The target is tRNA dimethylallyltransferase from Aromatoleum aromaticum.

Target sequence: MQPSALLLLGPTASGKTASALALARVLPIEIVSVDSALVYRDMDIGTAKPTAAERAACPHHLVDIVSPEESYSAAHFRRDALRLIGEIHARGRIPLLAGGTMLYFKALRDGLSDLPAADADLRADIDAAAARLGWPALHAQLAQIDPDAAARLDSADAQRIQRALEIVRLTGRPLAESYARREAAALPFRMLPIALVPSDRAVLHARIEQRFDQMLAAGLIDELRALRARYTLDATLPSMRCVGYRQVWEYLDGGDDYDTMRFKGIAATRQLAKRQLTWQRQFRDSWPGLVELDCLRPDLTNAVNTAAARLLTRSRHAAH

Starting minibinder sequence: MIRDIASAVSAYYEDDDDVSLEDLRDFAREMMNLAGYPVDGFDEFIVDLILGWALFGFPEPDL

In silico complex, binder last:
Amino acid sequence: MQPSALLLLGPTASGKTASALALARVLPIEIVSVDSALVYRDMDIGTAKPTAAERAACPHHLVDIVSPEESYSAAHFRRDALRLIGEIHARGRIPLLAGGTMLYFKALRDGLSDLPAADADLRADIDAAAARLGWPALHAQLAQIDPDAAARLDSADAQRIQRALEIVRLTGRPLAESYARREAAALPFRMLPIALVPSDRAVLHARIEQRFDQMLAAGLIDELRALRARYTLDATLPSMRCVGYRQVWEYLDGGDDYDTMRFKGIAATRQLAKRQLTWQRQFRDSWPGLVELDCLRPDLTNAVNTAAARLLTRSRHAAH
Amino acid sequence: MIRDIASAVSAYYEDDDDVSLEDLRDFAREMMNLAGYPVDGFDEFIVDLILGWALFGFPEPDL
Repeated sequence: MQPSALLLLGPTASGKTASALALARVLPIEIVSVDSALVYRDMDIGTAKPTAAERAACPHHLVDIVSPEESYSAAHFRRDALRLIGEIHARGRIPLLAGGTMLYFKALRDGLSDLPAADADLRADIDAAAARLGWPALHAQLAQIDPDAAARLDSADAQRIQRALEIVRLTGRPLAESYARREAAALPFRMLPIALVPSDRAVLHARIEQRFDQMLAAGLIDELRALRARYTLDATLPSMRCVGYRQVWEYLDGGDDYDTMRFKGIAATRQLAKRQLTWQRQFRDSWPGLVELDCLRPDLTNAVNTAAARLLTRSRHAAH
Repeated sequence: MIRDIASAVSAYYEDDDDVSLEDLRDFAREMMNLAGYPVDGFDEFIVDLILGWALFGFPEPDL
């Protein structure tokens, strides 16, 4: 017997929040946010963070859990989501994983990365060998271990040769074998995915523009000023690379005028949505039982409720 | 994970001819950062491999 978790995937501005809250009114839901930006405390306007009223209506997990000075990766998400799903099930409630960070959904379903972490000692050893022998000689060493990788590299490309040797030496395998798909560990629950997609991308793009203008009017620029005053931040931190915040940062540093910042912010948000939809198309083709719904339909919340009820019913019967 | 990122970058490129190489690199870097990999000069090699797979259709190894 396996309990179930509902998943609600959608690009920015697709109506995910309204649909998740509508589900919470008819099912005993706790929301687990699947959003790489909502984890950051004090980043509220530019992330469209759930309001206090929305959070009072339904428990929201993985919102405001780290400082903007910290990082939060797919590995952190998978660990925390698995713990929360178990805790929500122990309360007799239904976890709803709702968001747009598609890589986090992938990490939950399929497990984590094939590549080893960087190894500073090994990098130093390779650099020392290169100083003594020259990079063409190290390229020749790579060619003996991994001829396919070496064929793709210029024999004097220090950075690329160094990284290739690091991976091959850490893993003991050619790069292509390190990229091999890992088998996902069996999960103690069934995933029931619903994906929101627009039937007309132009309508989604107009919603994105309107929403970005609303964020500016709500004080997104002043929010980033306050963040920079309160925290030790720089433009390279993951939090400051979030859409909206990256563009406002460039504006505050004097690189862009207001109209350029607005244009770039809207453009970056539209790119984010396109990337999210690209991932969703991959999931449609590779995730059995995934239900797609047009996020532009006038009865969207009723359609999501109906789809969720059908998926939960089928999951109970499939357990027999 | 890297193969899944490469597939997504390839699909993003196929959506529309107007996608620049800089846009594809930015997408690959975003995914590497979310995956927890350092996005410094050493990991540009992995970004280049992802783009090579996405643009030139390198065969995936069988498991």

All structures and outcomes here were predicted by computation, and none was measured in an experiment.

## Trial 1: D4->Y and E44->Y

The binder substitutions D4->Y and E44->Y were predicted to be damaging, so the starting design remained the current lead. D4, in helix 1, had formed a salt bridge with target K106, while E44, in helix 3, had only grazed target R160. The variant could not be placed reliably on the target, leaving the tyrosines' contacts unknown. Losing the K106 bridge may have contributed.

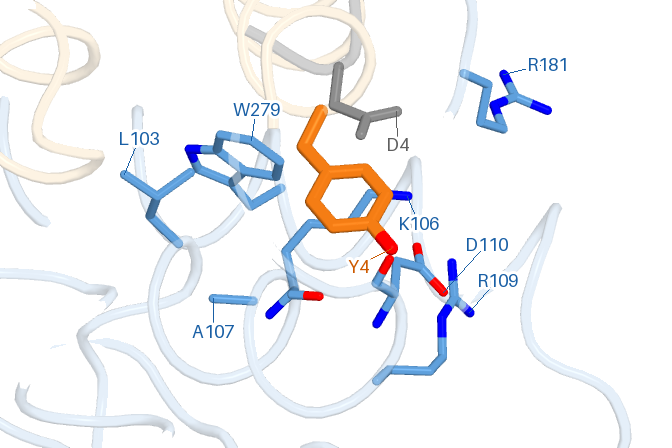
D4->Y laid onto the earlier pose near target K106, D110 and W279, with the old side chain gray, the new one orange and target residues blue. Each close-up shows one of several predicted models, with close polar atoms joined by dashes; a bond that most other predictions lack is treated as absent in the text.

## Trial 2: L34->V and L49->F

The calculation favored L34->V with L49->F, and this variant became the current lead. In helix 2, L34 had made a backbone hydrogen bond with target A74. V34 instead rested against target L103 and Y104, and binder A35 took over the bond. In helix 3, F49 kept the leucine's contact with target Y179 and also reached A176. Better nonpolar packing at either site could explain the gain.

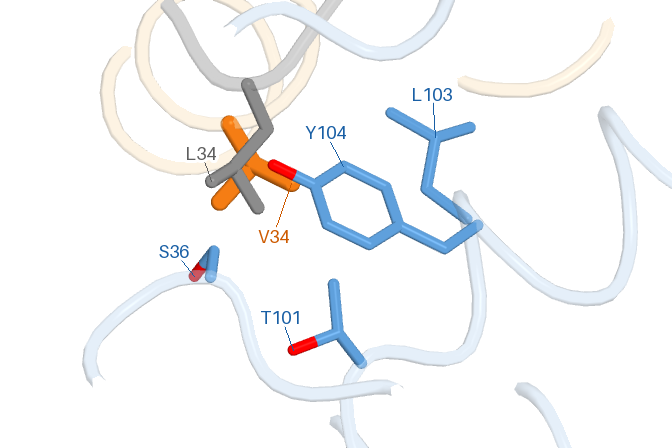
L34->V beside target S36, T101, L103 and Y104.

## Trial 3: I50->S

I50->S was computed to be favorable and was carried forward. I50, in helix 3, had no consistent partner, whereas S50 made a backbone hydrogen bond with target R160. The binder also shifted, bringing its D4 against target W279 and losing the salt bridges from its D26 and D43 to target R275 and R163. The benefit may therefore have come from the new seating as much as from serine itself.

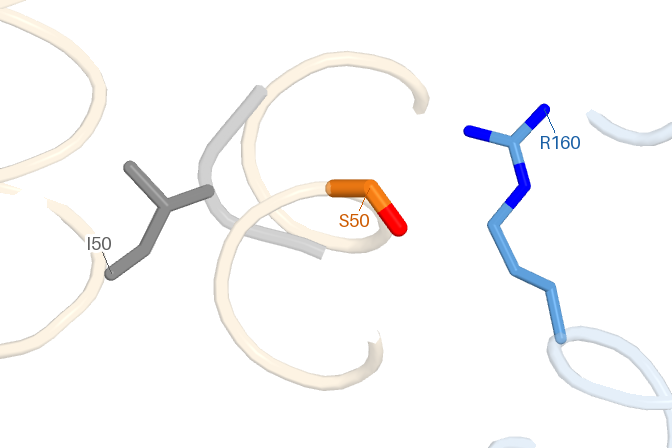
I50->S near target R160, with the old binder laid onto the new pose.

## Trial 4: I2->V and L51->R

Together, I2->V and L51->R were strongly disfavored by the calculation and were dropped. The pose shifted, and binder position 2 traded target Y179 for L115. L51, in helix 3, had nestled among target L153, R160, R163, A164, L175 and Y179, but R51 found no lasting contact. This was probably the main cost, since a pocket of nonpolar groups and arginines is a poor home for a positive charge.

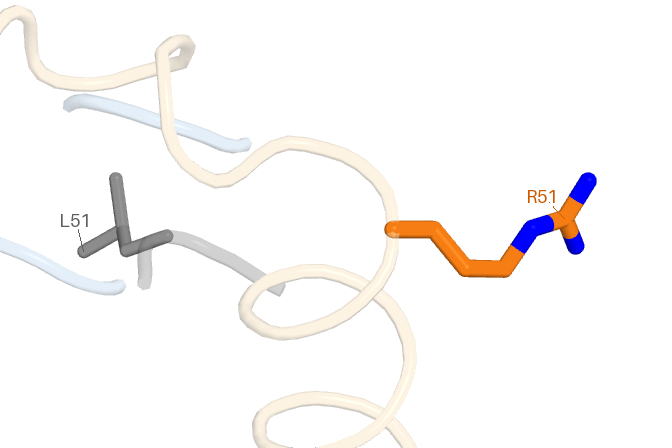
L51->R with the old binder laid onto the new pose and no target residue near enough to draw.

## Trial 5: S7->H and F27->D

Combining S7->H with F27->D was predicted to be highly damaging, and the current lead stood. In helix 1, H7 still touched target Q282 but lacked the serine's hydrogen bonds to it. In helix 2, D27 formed a salt bridge with target R275, against which the phenylalanine had lain. Meanwhile, binder D15 and E30 lost their bridges to target R281 and R275. The new charge pair apparently could not repay these losses.

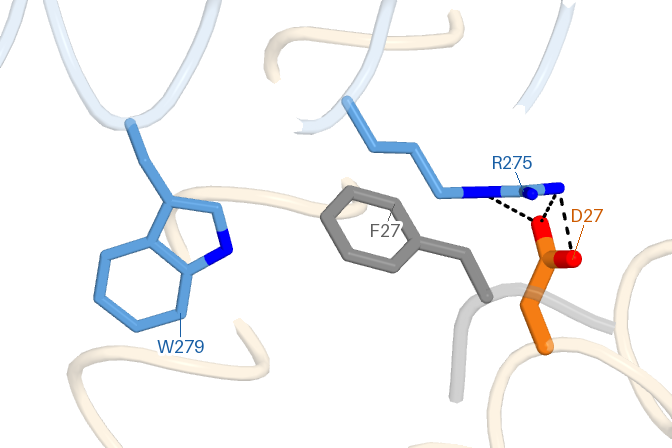
F27->D next to target R275 and W279.

## Trial 6: Y12->R and S50->L

Y12->R and S50->L were computed to be unfavorable as a pair, and neither was kept. Y12, in helix 1, had leaned on target K274 and R275, and S50 had made the backbone bond with target R160. The binder adopted a different pose in which neither new residue held a contact. Repulsion between R12 and the basic patch that the tyrosine had covered is one plausible cause.

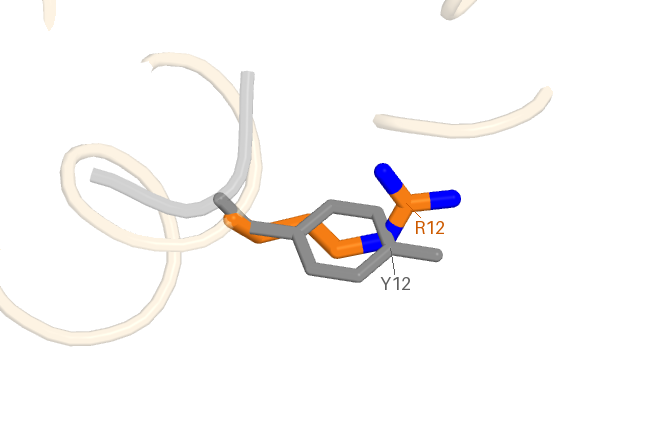
Y12->R with the old binder overlaid on the new pose and no target residue within drawing range.

## Trial 7: A8->S

The calculation disfavored A8->S, leaving the current lead unchanged. A8, in helix 1, had sat against target W279. Serine preserved that contact and added hydrogen bonds to target W279 and Q282. These contacts did not explain the decline, but they showed that extra hydrogen bonds need not improve a predicted interface.

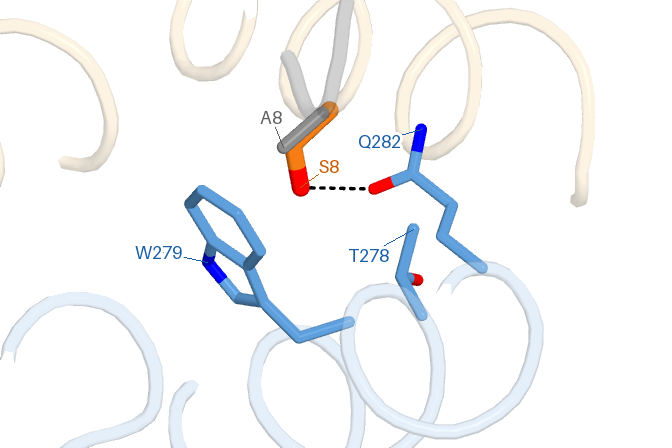
A8->S among target T278, W279 and Q282.

## Trial 8: N33->F and V34->L

N33->F, together with the reversion V34->L, was predicted to be advantageous, and both entered the current lead. In helix 2, N33 had touched target P238, while F33 covered R241 as well. L34 made the same contacts that V34 had by then, with target A74, L103 and Y104. Elsewhere, binder Y12 gained target T278, and binder M31 drew back from target W279. An aromatic ring suits the flat faces of proline and arginine, although its share of the gain was not isolated.

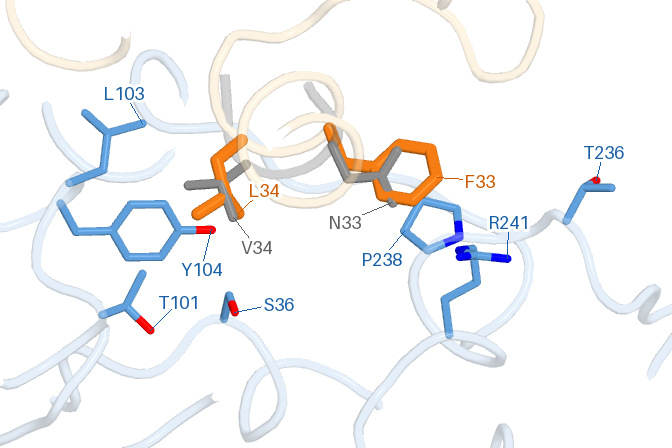
V34->L and N33->F with target L103, Y104, P238 and R241.

## Trial 9: R3->K and A8->S

R3->K with A8->S was predicted to be tolerated, making little difference, so the current lead was retained. In helix 1, K3 settled against target Y179, which the arginine had only brushed, and S8 added a hydrogen bond to target W279. Binder E22 gained a salt bridge with target R246 as binder D23 lost its bridge with target R275. Gains and losses may simply have balanced.

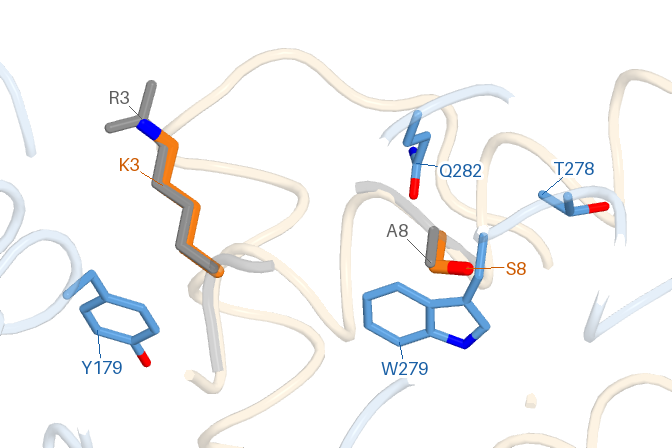
A8->S and R3->K with target Y179, T278, W279 and Q282.

## Trial 10: D26->K

The charge reversal D26->K was computed to be unfavorable and was discarded. D26, in helix 2, had formed salt bridges with target R241 and R246, whereas lysine had no stable partner. Renewed contact between binder M31 and target W279 did not make up the difference. As a lone substitution, this gave good grounds to infer that these arginines prefer an acidic neighbor.

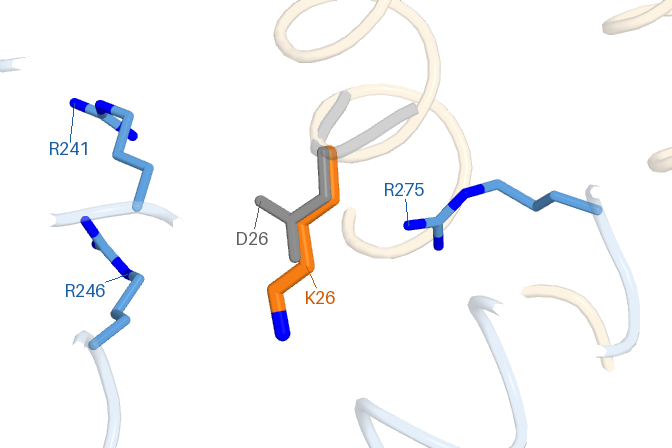
D26->K near target R241, R246 and R275.

## Trial 11: D4->R and R29->K

The calculation heavily disfavored D4->R with R29->K, and the current lead stayed in place. D4 had contacted target K106 and W279, but in a shifted pose R4 formed a salt bridge with target D157 and a hydrogen bond with Q159. Binder M1 lost its hold on target L103, L112 and S113. K29, in helix 2, lay against target R241 as the arginine had, so displacement of the binder's N-terminus seemed the likelier cause.

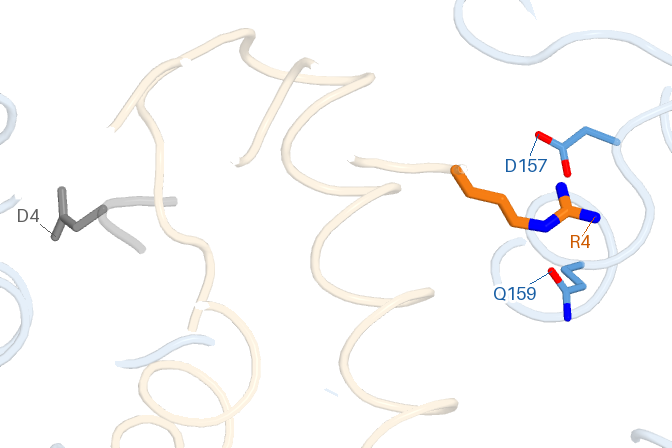
D4->R with target D157 and Q159, the old binder laid onto the new pose.

## Trial 12: M1->H and V39->L

M1->H and V39->L, both in binder loops, were predicted to be damaging and were not adopted. H1 kept the methionine's contacts with target L103, L112 and S113, exchanging A74 for A107. Binder position 39 moved from target T236 to P238. Among other rearrangements, binder Y12 lost target T278 and binder D23 lost its bridge to target R275. New contacts appeared too, so no clear cause emerged.

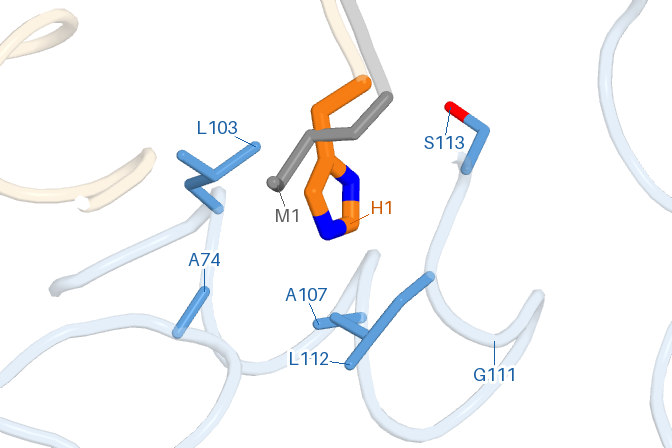
M1->H amid target A74, L103, A107, L112 and S113.

## Trial 13: M31->I and L34->F

The helix 2 substitutions M31->I and L34->F were computed to be very unfavorable, and the current lead was kept. Position 31 made only marginal contact with either side chain. F34 still touched target A74, L103 and Y104 but lacked the backbone bond to A74. Binder M1 and S7 also lost backbone bonds with target S113 and Q282. Since leucine and valine had both fitted here, the ring may have been too bulky.

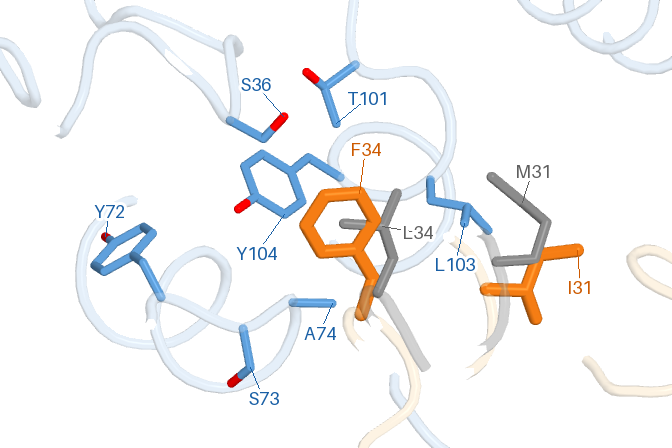
L34->F and M31->I near target A74, T101, L103 and Y104.

## Trial 14: F33->D and G52->A

F33->D with G52->A was computed to be roughly neutral and did not replace the current lead. D33 stayed against target P238 and formed a salt bridge with R241, while binder D26 and R29 lost their contacts with that arginine. In helix 3, A52 met target Y179 more fully than glycine had. Target R241 seemed to have exchanged one acidic partner for another, with little net benefit.

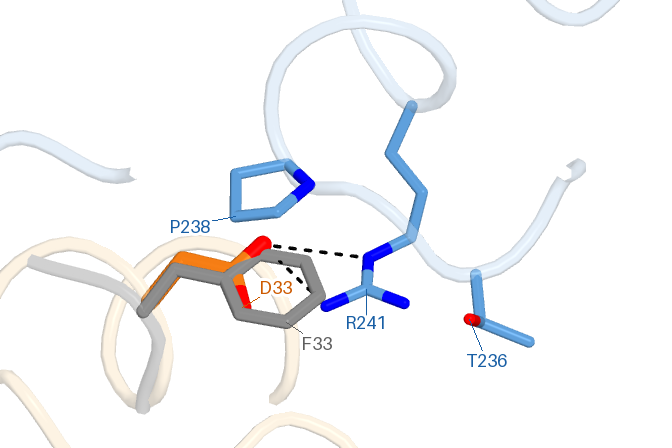
F33->D beside target T236, P238 and R241.

## Trial 15: Y12->I and F33->D

Pairing Y12->I with F33->D was predicted to be severely damaging, and the variant was set aside. I12 kept target R275 and T278 but no longer reached K274, while D33 again bridged to target R241. Binder S7 lost its hydrogen bonds to target Q282, and binder D23 its bridge to target R275. Because F33->D had been tolerated alongside G52->A, the likelier culprit was the shorter, branched side chain at position 12.

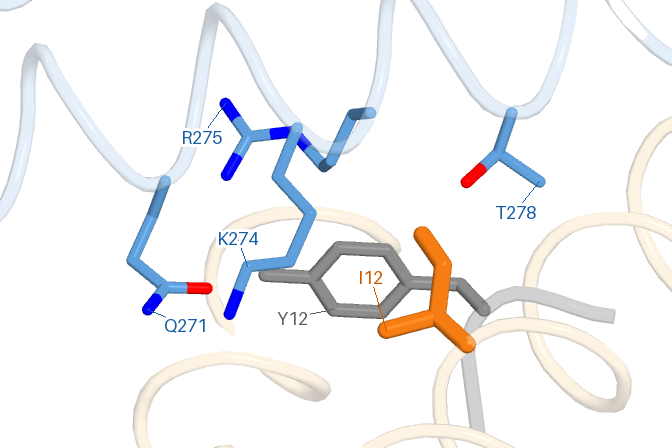
Y12->I with target Q271, K274, R275 and T278.

## Trial 16: A8->S

Tried alone on the current lead, A8->S was predicted to be tolerated, with no appreciable change, and alanine was retained. Serine kept the contact with target W279 and added a hydrogen bond to it. The same substitution had been disfavored in trial 7, so its effect appeared to depend on the surrounding design. The bond may at best have repaid the cost of taking a hydroxyl out of water.

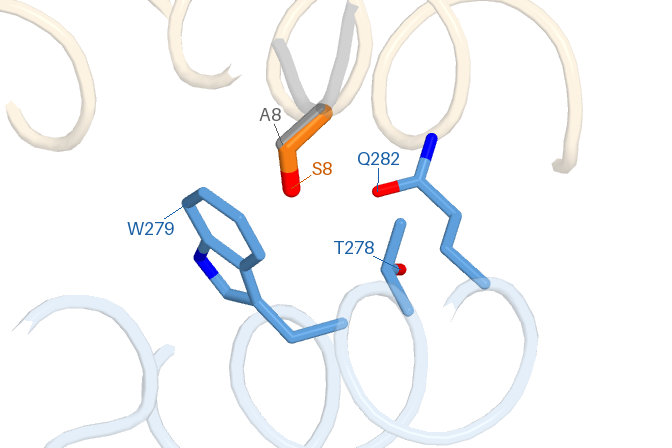
A8->S alongside target T278, W279 and Q282.

## The resulting design

The best design came from trial 8 and differed from the start by N33->F, L49->F and I50->S. It was computed to be far more favorable than the starting design, and its interface was predicted with confidence.

Final sequence: MIRDIASAVSAYYEDDDDVSLEDLRDFAREMMFLAGYPVDGFDEFIVDFSLGWALFGFPEPDL

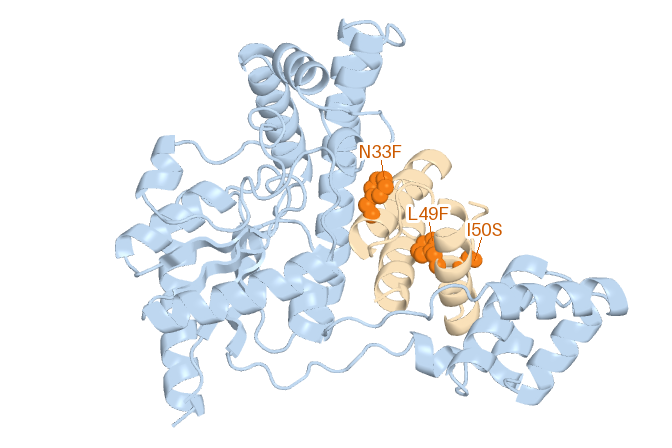
The whole final complex, with the target pale blue, the binder pale orange and the side chains that differ from the start as orange spheres.

## What the predictions favored

The predictions favored acidic binder residues facing this target's largely basic surface. The clearest case was D26, between target R241 and R246. Binder D4 paired with target K106, and both variants that replaced it fared worse. Further salt bridges, not tested directly, joined binder D15 to target R281, binder D23 and E30 to target R275, and binder D48 to target R163.

Nonpolar side chains of suitable size appeared to carry much of the rest, though the evidence came mostly from paired substitutions. The calculation favored leucine at binder position 51, in the pocket around target L153, A164 and L175, and aromatic rings at binder positions 12 and 27, against target R275. Binder position 34 accepted leucine or valine beside target L103 and Y104. Position 33 accepted phenylalanine or, in one pairing, aspartate beside target P238 and R241. Serines at binder positions 7 and 50 supported hydrogen bonding with target Q282 and R160, and alanine sufficed at position 8. Binder F49 was carried along but was not among the final contacts.

The predictions argued against positive charge at binder positions 4, 12, 26 and 51, a bulky ring at 34, and removing the rings at 12 or 27. They also gave no reason to value a new salt bridge or hydrogen bond for its own sake, especially when established contacts were lost along with it.